Interviewer: How does a binder grip a site that mixes acidic and greasy side chains on helices with a serine-rich loop? The target is an ArsR family transcriptional regulator from Actinomycetota: MTTAIAALTDDHCRALAKVAERPRRHDRLVVDLSDDLPGAGATDRGAEALVWLDAHGLASGPSSALGVWQLTSRGRAMLGQVQSRVGGQ

The starting nanobody is: QVQLVESGGGSVQAGGSLRLSCAASGTTLSNGLMGWFRQAPGKEREGVAALSVRDGSTYYADSVKGRFTVSLDNAKNTVYLQMNSLKPEDTALYYCAANRFSSRLTLNPRMYAYWGQGTQVTVSA

Here is the predicted structure of the unmutated complex.
Amino acid sequence: MTTAIAALTDDHCRALAKVAERPRRHDRLVVDLSDDLPGAGATDRGAEALVWLDAHGLASGPSSALGVWQLTSRGRAMLGQVQSRVGGQ
Amino acid sequence: QVQLVESGGGSVQAGGSLRLSCAASGTTLSNGLMGWFRQAPGKEREGVAALSVRDGSTYYADSVKGRFTVSLDNAKNTVYLQMNSLKPEDTALYYCAANRFSSRLTLNPRMYAYWGQGTQVTVSA
Repeated sequence: MTTAIAALTDDHCRALAKVAERPRRHDRLVVDLSDDLPGAGATDRGAEALVWLDAHGLASGPSSALGVWQLTSRGRAMLGQVQSRVGGQ
Repeated sequence: QVQLVESGGGSVQAGGSLRLSCAASGTTLSNGLMGWFRQAPGKEREGVAALSVRDGSTYYADSVKGRFTVSLDNAKNTVYLQMNSLKPEDTALYYCAANRFSSRLTLNPRMYAYWGQGTQVTVSA
């Protein structure tokens, strides 16, 4: 499952960056990501973005209550591309 | 990663019963969600039932409450959907879906990362 940078929404990009910041359990990550998302429905949108990243092989969600979210190798590469695009202003 | 295989679909007369199975493999689901969804031709996919693997709690769409029961066999890593009192409007392609991490029970398909290929259920009047 390979995902092009053009398929990413702003929510996906923010979620990638939030996962990369530091290891966090799922509930904490949803709260922290939601605080960064503008507009209505931030909690639901944050959770949906994380599920999307897991489904597309960009992040790996924990399989236990004590586990943490991590970026995959593809997710780290994609984040670099996203940050280069933003930083290229 | 997680692979989901549905089975048990078929044709049945209204008022009949079917039991669908969804076998999960590739990773443990000890702390995730399992869900059943369905899609009739020309309609959007809709949630039917969800189950938390961790604690066995369940949630159902109003249209199936009292008729459908979702359950889990942890030893076989398999979730079931018992469908009783079937109606023609239950005709659809039924999908099993899952995620690997703790989440609130929900019938929102965007909250499910892994999907099966679907099994057809046809209910004749």

Designer: It has to cover the nonpolar surface while finding partners for the polar groups it buries. Every structure and binding effect here is computed, not measured. Numbering is sequential along each chain and follows no antibody scheme.

Interviewer: Call the best nanobody so far the template, and compare each variant with it. What does leucine in place of Ala113, in CDR3, do?

Designer: It scores far below the template. Alanine rests against the target's Ala55, whereas the leucine variant has no reliable pose, perhaps for lack of room.

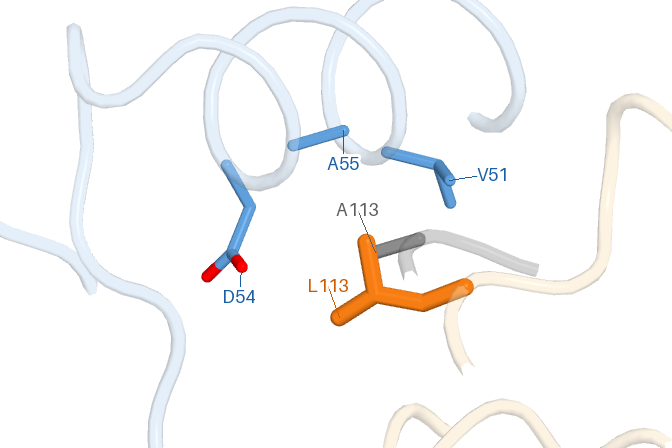
Leucine in place of Ala113 near target Val51, Asp54 and Ala55, with the old side chain gray, the new orange and target residues blue. Here and below, any dashes link polar atoms that lie close in one sampled model; a bond that most other predictions lack is treated as absent in the text.

Interviewer: And lysine in place of Arg100, also in CDR3?

Designer: That is predicted to boost binding, and it becomes the template. Both residues form a salt bridge with target Asp54. Lysine trades a hydrogen bond to target Ser60 for backbone bonding and packing at Gly61, so its slimmer tip may fit this loop better.

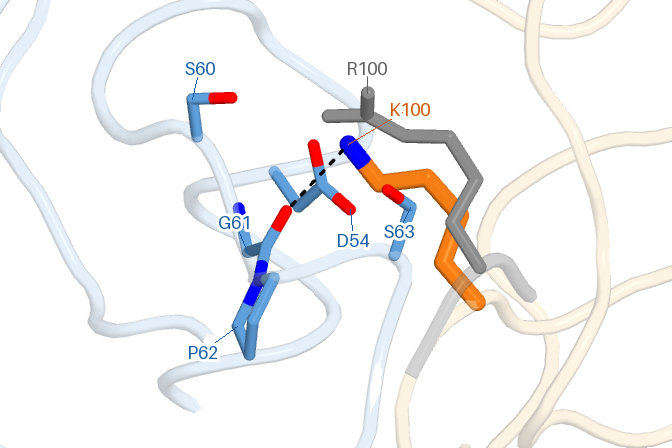
Lysine in place of Arg100, with target Asp54, Ser60 and Gly61.

Interviewer: What about proline in place of Thr27, asparagine in place of Tyr112, valine in place of Ala113 and serine in place of Tyr114?

Designer: The variant is far less likely to bind, by the model, and has no dependable placement. Removing Tyr114's hydrogen bond to target Asp54 or crowding target Ala55 could contribute.

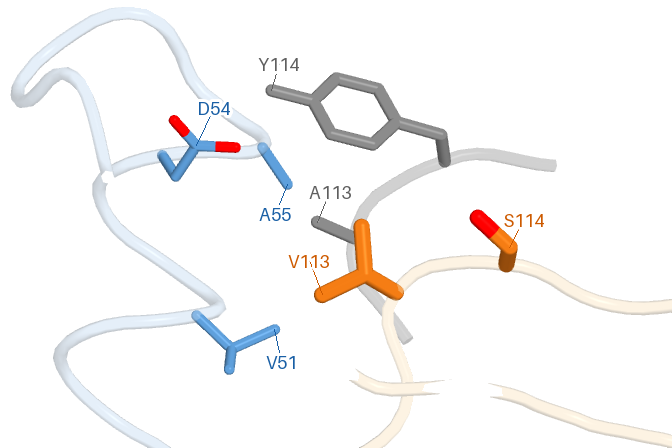
Valine and serine in place of Ala113 and Tyr114, with target Val51, Asp54 and Ala55.

Interviewer: Glutamine in place of Ser30 in CDR1, proline in place of Arg54 in CDR2, and arginine in place of Lys100?

Designer: This scores below the template. Binder position 30 loses its hydrogen bond to the backbone of target Ser63, while position 54 has no stable contact either way. Arginine keeps the salt bridge but no longer packs against target Gly61. Either loss might matter.

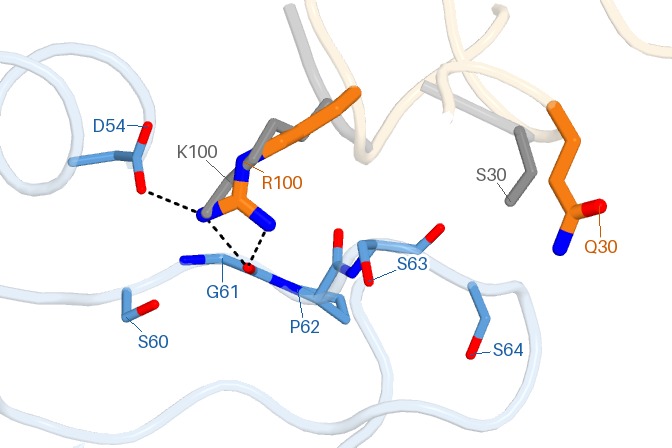
Arginine and glutamine in place of Lys100 and Ser30, with target Asp54, Gly61 and Ser63.

Interviewer: Suppose the same glutamine and proline come with isoleucine in place of Leu33 and aspartate in place of Ser102.

Designer: That variant scores above the template and replaces it. In CDR3, Asp102 packs and hydrogen-bonds with target His26, which serine only grazed, and a carboxylate is a plausible partner for histidine. Binder Thr27 gains a hydrogen bond to target Ser63, although Lys100 loses its salt bridge. The other edited residues make no lasting contact, but aspartate's share isn't isolated.

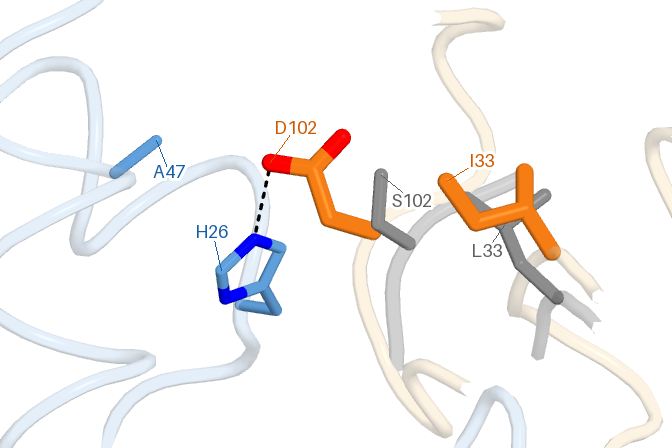
Aspartate and isoleucine in place of Ser102 and Leu33, with target His26 and Ala47.

Interviewer: Leucine in place of Thr28, aspartate in place of Asn31, serine in place of Phe101 and phenylalanine in place of Met111?

Designer: Together they are predicted to diminish binding sharply, leaving no convincing pose. Two nonpolar CDR3 contacts change at once: Phe101 lies among target His26, Val51, Asp54, Gly61, Pro62 and Trp69, and Met111 covers target Ala47, Glu48 and Val51.

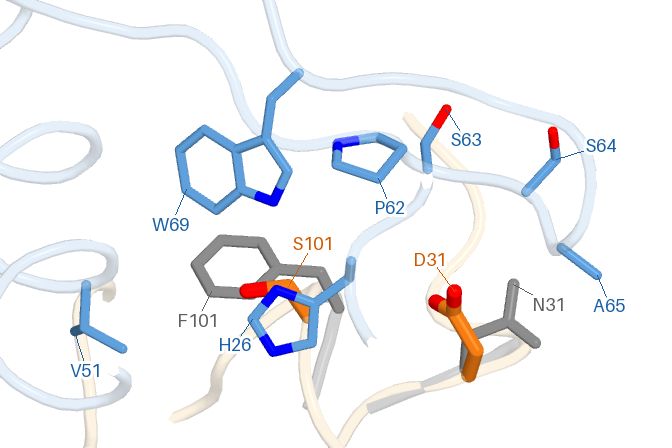
Serine and aspartate in place of Phe101 and Asn31, laid onto the template's pose, with target His26, Ser64 and Trp69.

Interviewer: What about just glycine in place of Phe101?

Designer: It scores far below the template, with no trustworthy pose. Glycine removes the ring and loosens the backbone, which suggests that phenylalanine anchors the interface.

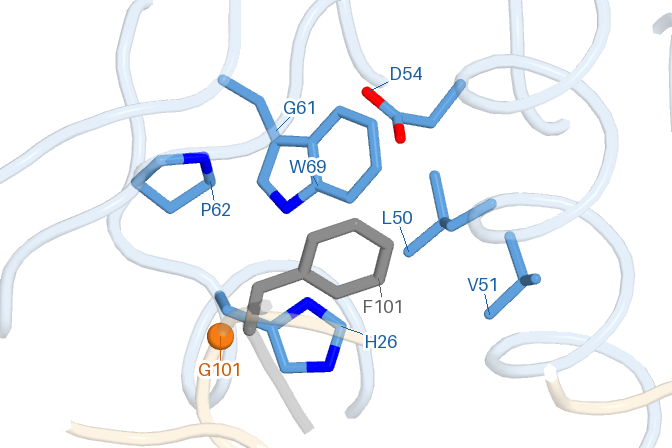
Glycine in place of Phe101, laid onto the template's pose, with target His26, Val51, Pro62 and Trp69.

Interviewer: Arginine in place of Lys100, serine in place of Phe101, phenylalanine in place of Met111 and leucine in place of Ala113?

Designer: By the model, this is much less likely to bind, and its placement is uncertain. Losing the ring or enlarging position 113 might each be enough.

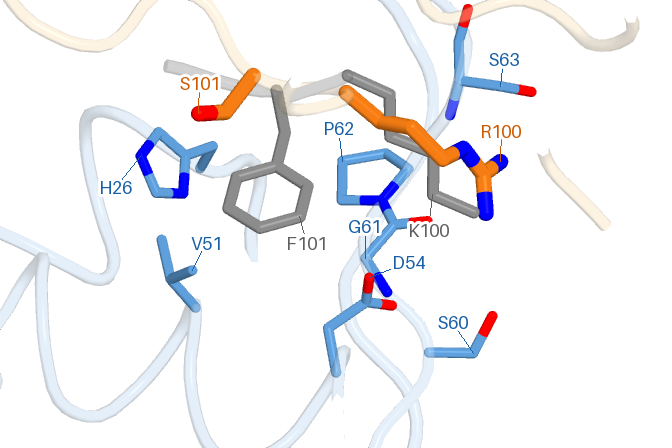
Serine and arginine in place of Phe101 and Lys100, laid onto the template's pose, with target His26, Val51 and Asp54.

Interviewer: How does leucine in place of Asn108, in CDR3, fare?

Designer: It is predicted to diminish binding greatly. Leucine cannot reproduce asparagine's hydrogen bond to target Glu48. The binder also loses its hydrogen bonds from Thr27 and Asp102, and Phe101's packing against target Asp54, suggesting a wider shift.

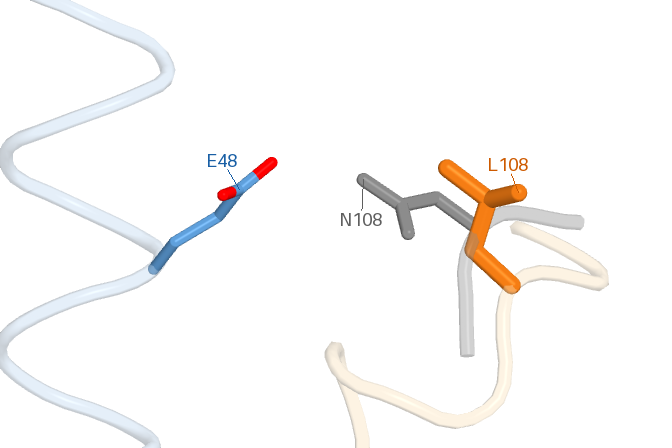
Leucine in place of Asn108, with target Glu48.

Interviewer: Asparagine in place of Phe101, tyrosine in place of Asp102, lysine in place of Met111 and isoleucine in place of Tyr112?

Designer: That scores far below the template, and no clear pose emerges. Polar replacements for Phe101 and Met111 probably suit the surface around target Val51 poorly, though the edits can't be separated.

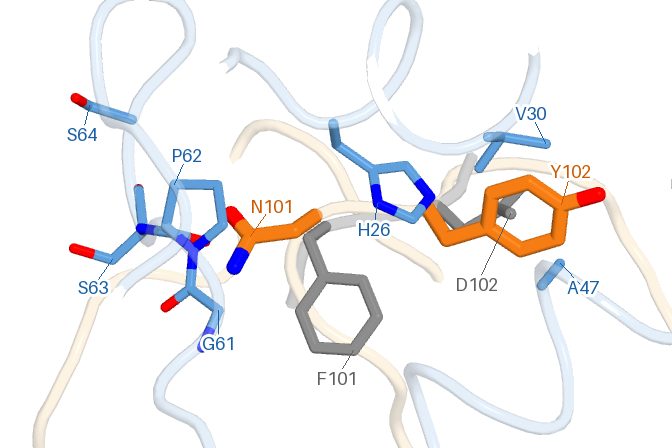
Asparagine and tyrosine in place of Phe101 and Asp102, laid onto the template's pose, with target His26, Ala47 and Pro62.

Interviewer: And histidine in place of Asn108?

Designer: The variant is far less likely to bind, by the model. Histidine can form hydrogen bonds, yet it doesn't hold target Glu48. The same additional contacts vanish as with leucine, although Lys100 gains a bond to target Ser60. Polarity alone seems insufficient.

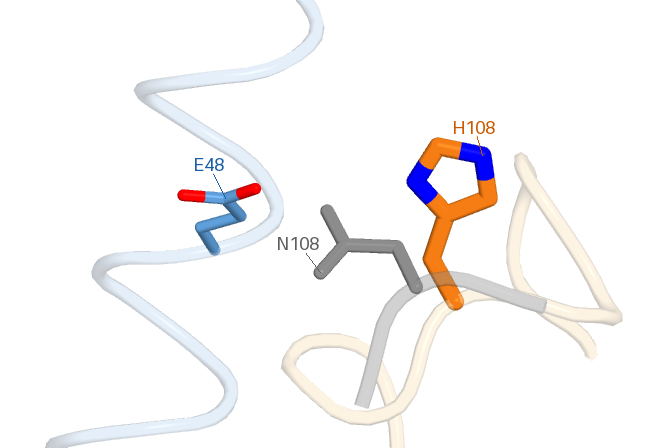
Histidine in place of Asn108, with target Glu48.

Interviewer: Histidine in place of Asn31, valine in place of Phe101, arginine in place of Asn108 and asparagine in place of Ala113?

Designer: These are predicted to diminish binding steeply. Arg108 makes a salt bridge with target Glu48, but binder Arg104 loses one with target Asp44. Valine misses target Val51, Asp54 and Trp69, and histidine misses target Ser64. The new charge pair apparently cannot compensate.

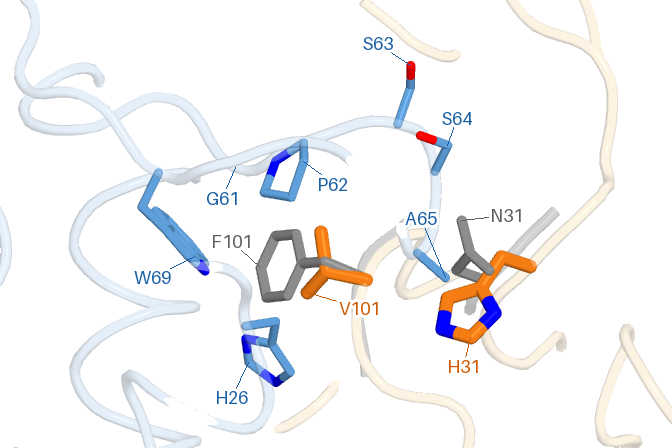
Valine and histidine in place of Phe101 and Asn31, with target His26, Pro62, Ala65 and Trp69.

Interviewer: Threonine in place of both Asn31 and Asn108, with glycine in place of Ala113?

Designer: This is more likely to bind, by the model, and becomes the template. Thr31 still lies against target Ser64 and Ala65, while Thr108 and Gly113 only brush the target, so the hydrogen bond to its Glu48 seems dispensable. Binder Gln30 gains a backbone-to-backbone bond with target Ser63 and packs against Ser64. Lys100 recovers its salt bridge, and Thr27 loses its bond. Smaller residues may let the loops settle better, but no edit earns sole credit.

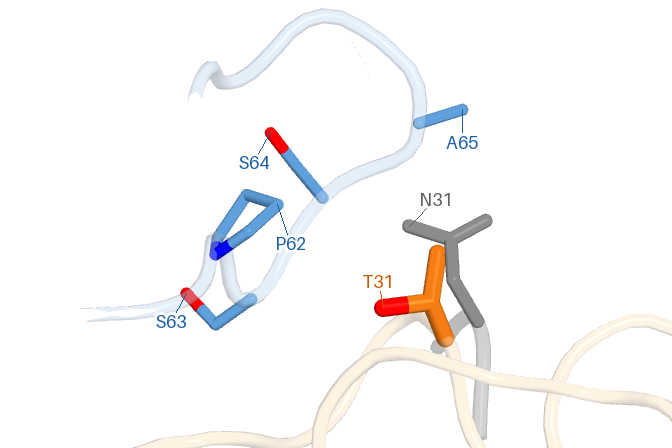
Threonine in place of Asn31, with target Ser63, Ser64 and Ala65.

Interviewer: What does phenylalanine in place of Gly113 do?

Designer: It scores far below the template and lacks a reliable pose. As with leucine, space beside target Val51 and Ala55 looks too tight.

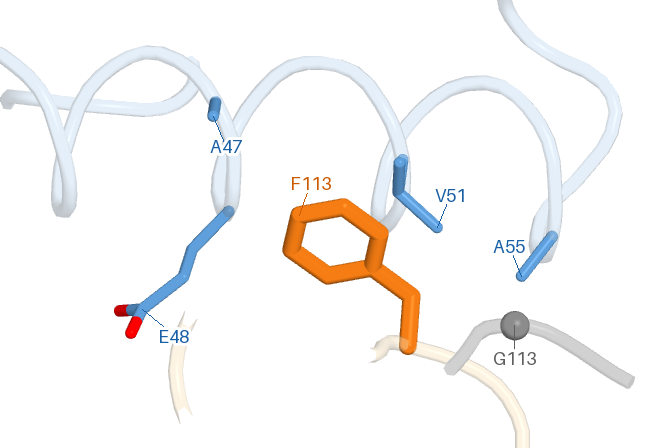
Phenylalanine in place of Gly113, with target Val51 and Ala55.

Interviewer: Asparagine in place of Thr31, arginine in place of Lys100 and alanine in place of Gly113?

Designer: These reversions are predicted to diminish binding greatly. Arginine keeps the salt bridge and adds a hydrogen bond to target Ser63, but lysine's packing along that loop disappears, as do Gln30's contacts with it.

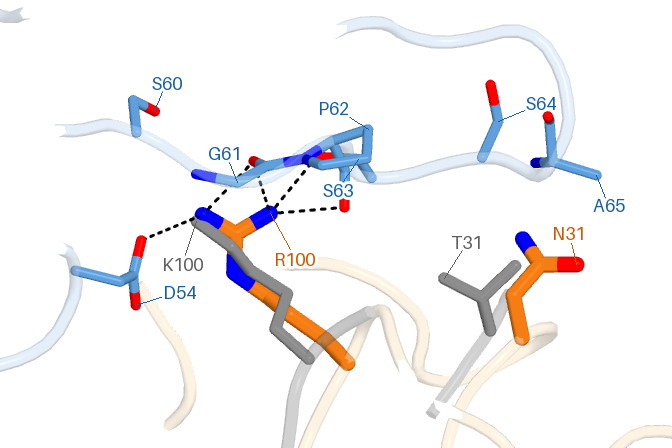
Arginine and asparagine in place of Lys100 and Thr31, with target Asp54, Ser63 and Ala65.

Interviewer: And that arginine and alanine with glutamine in place of Tyr114?

Designer: It scores about level with the template, which stays. The same loop contacts go, along with Tyr114's bond to target Asp54, so those contacts don't explain the previous drop. Keeping Thr31 may help, although position 114 differs too.

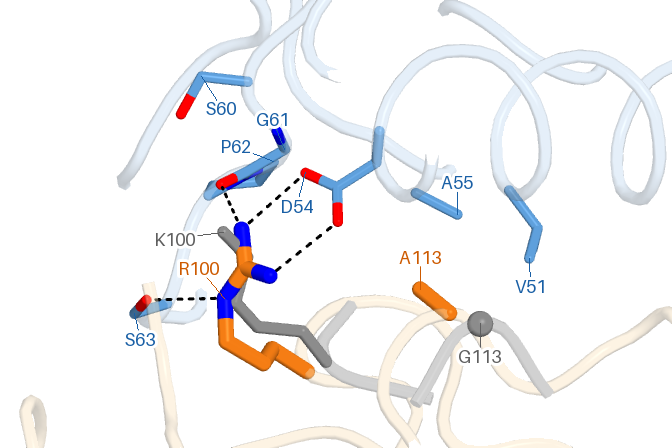
Arginine and alanine in place of Lys100 and Gly113, with target Asp54, Ala55 and Gly61.

Interviewer: Glutamine in place of Tyr114 by itself?

Designer: Predicted binding is essentially unchanged, and tyrosine stays. The hydrogen bond to target Asp54 goes, as do the bonds from Gln30 and Lys100 to the target's backbone. None appears essential here.

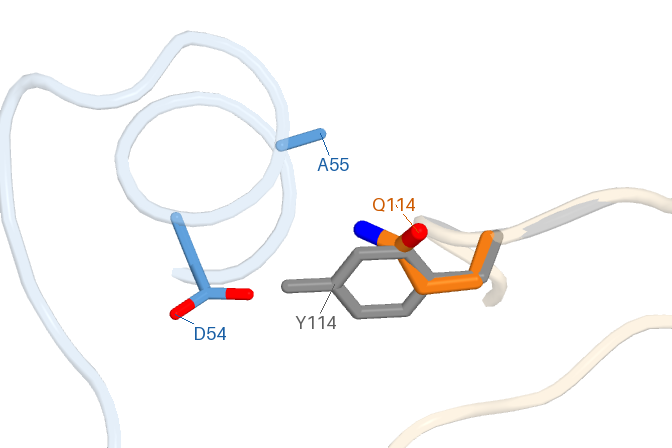
Glutamine in place of Tyr114, with target Asp54 and Ala55.

Interviewer: Arginine in place of Lys100, serine in place of Phe101, lysine in place of Asp102 and phenylalanine in place of Gly113?

Designer: That is far less likely to bind, by the model, with no settled pose. It removes the ring at 101, reverses the charge facing target His26 and enlarges 113, and any of these could contribute.

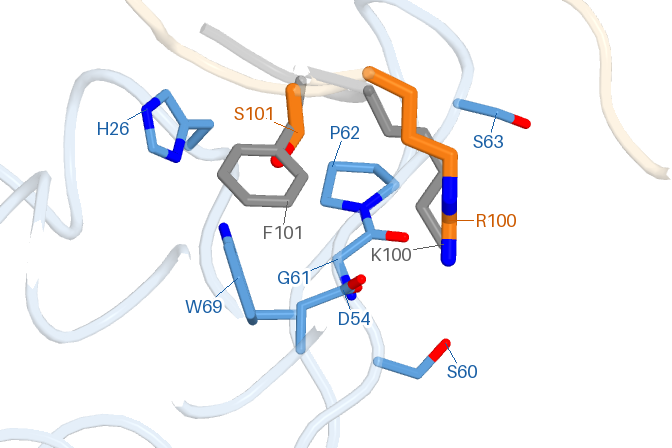
Serine and arginine in place of Phe101 and Lys100, laid onto the template's pose, with target His26, Asp54 and Trp69.

Interviewer: Phenylalanine in place of Gln30, leucine in place of Lys100 and asparagine in place of Met111?

Designer: The variant scores far below the template and can't be placed reliably. Leucine offers target Asp54 no charge, and asparagine offers target Val51 little nonpolar surface. Both are plausible causes.

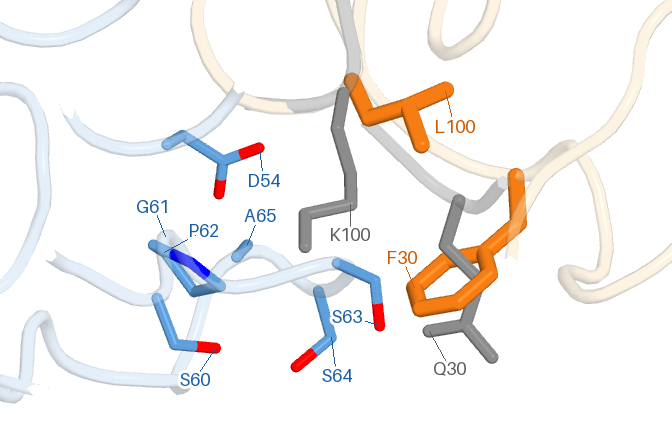
Leucine and phenylalanine in place of Lys100 and Gln30, laid onto the template's pose, with target Asp54, Gly61 and Ser63.

Interviewer: Which design is best overall?

Designer: The template carrying Gln30, Thr31, Ile33, Pro54, Lys100, Asp102, Thr108 and Gly113. It scores far above the start, with a confidently predicted interface. Its sequence is: QVQLVESGGGSVQAGGSLRLSCAASGTTLQTGIMGWFRQAPGKEREGVAALSVPDGSTYYADSVKGRFTVSLDNAKNTVYLQMNSLKPEDTALYYCAANKFDSRLTLTPRMYGYWGQGTQVTVSA

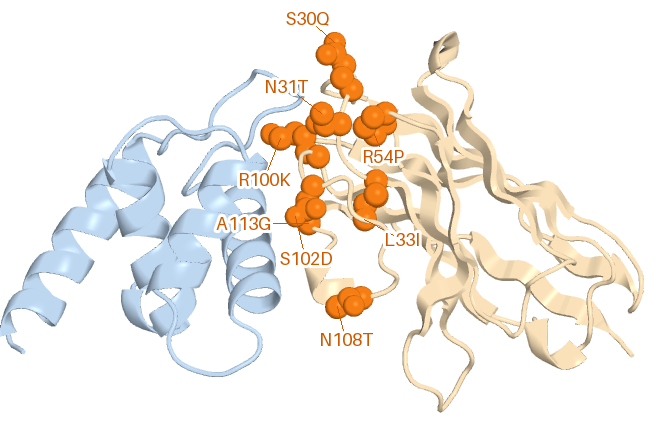
The whole final complex, target pale blue and binder pale orange, with side chains that differ from the start as orange spheres.

Interviewer: So what does this target want from a binder?

Designer: The predictions favor an interface carried by CDR3. The clearest case is the aromatic Phe101, among target His26, Val51, Pro62 and Trp69. Beside it they favor a positive residue at 100, preferably lysine, facing target Asp54 and Gly61. Combined edits give more tentative support to aspartate at 102 for target His26, flexible nonpolar methionine at 111 over target Ala47 and Val51, and threonine at 31 against target Ser64 and Ala65.

Binder position 108 seems to suit compact polar residues, 113 suits glycine or alanine, and 114 accepts tyrosine or glutamine. The predictions argue against removing the ring at 101, putting leucine or histidine at 108, or adding bulk at 113.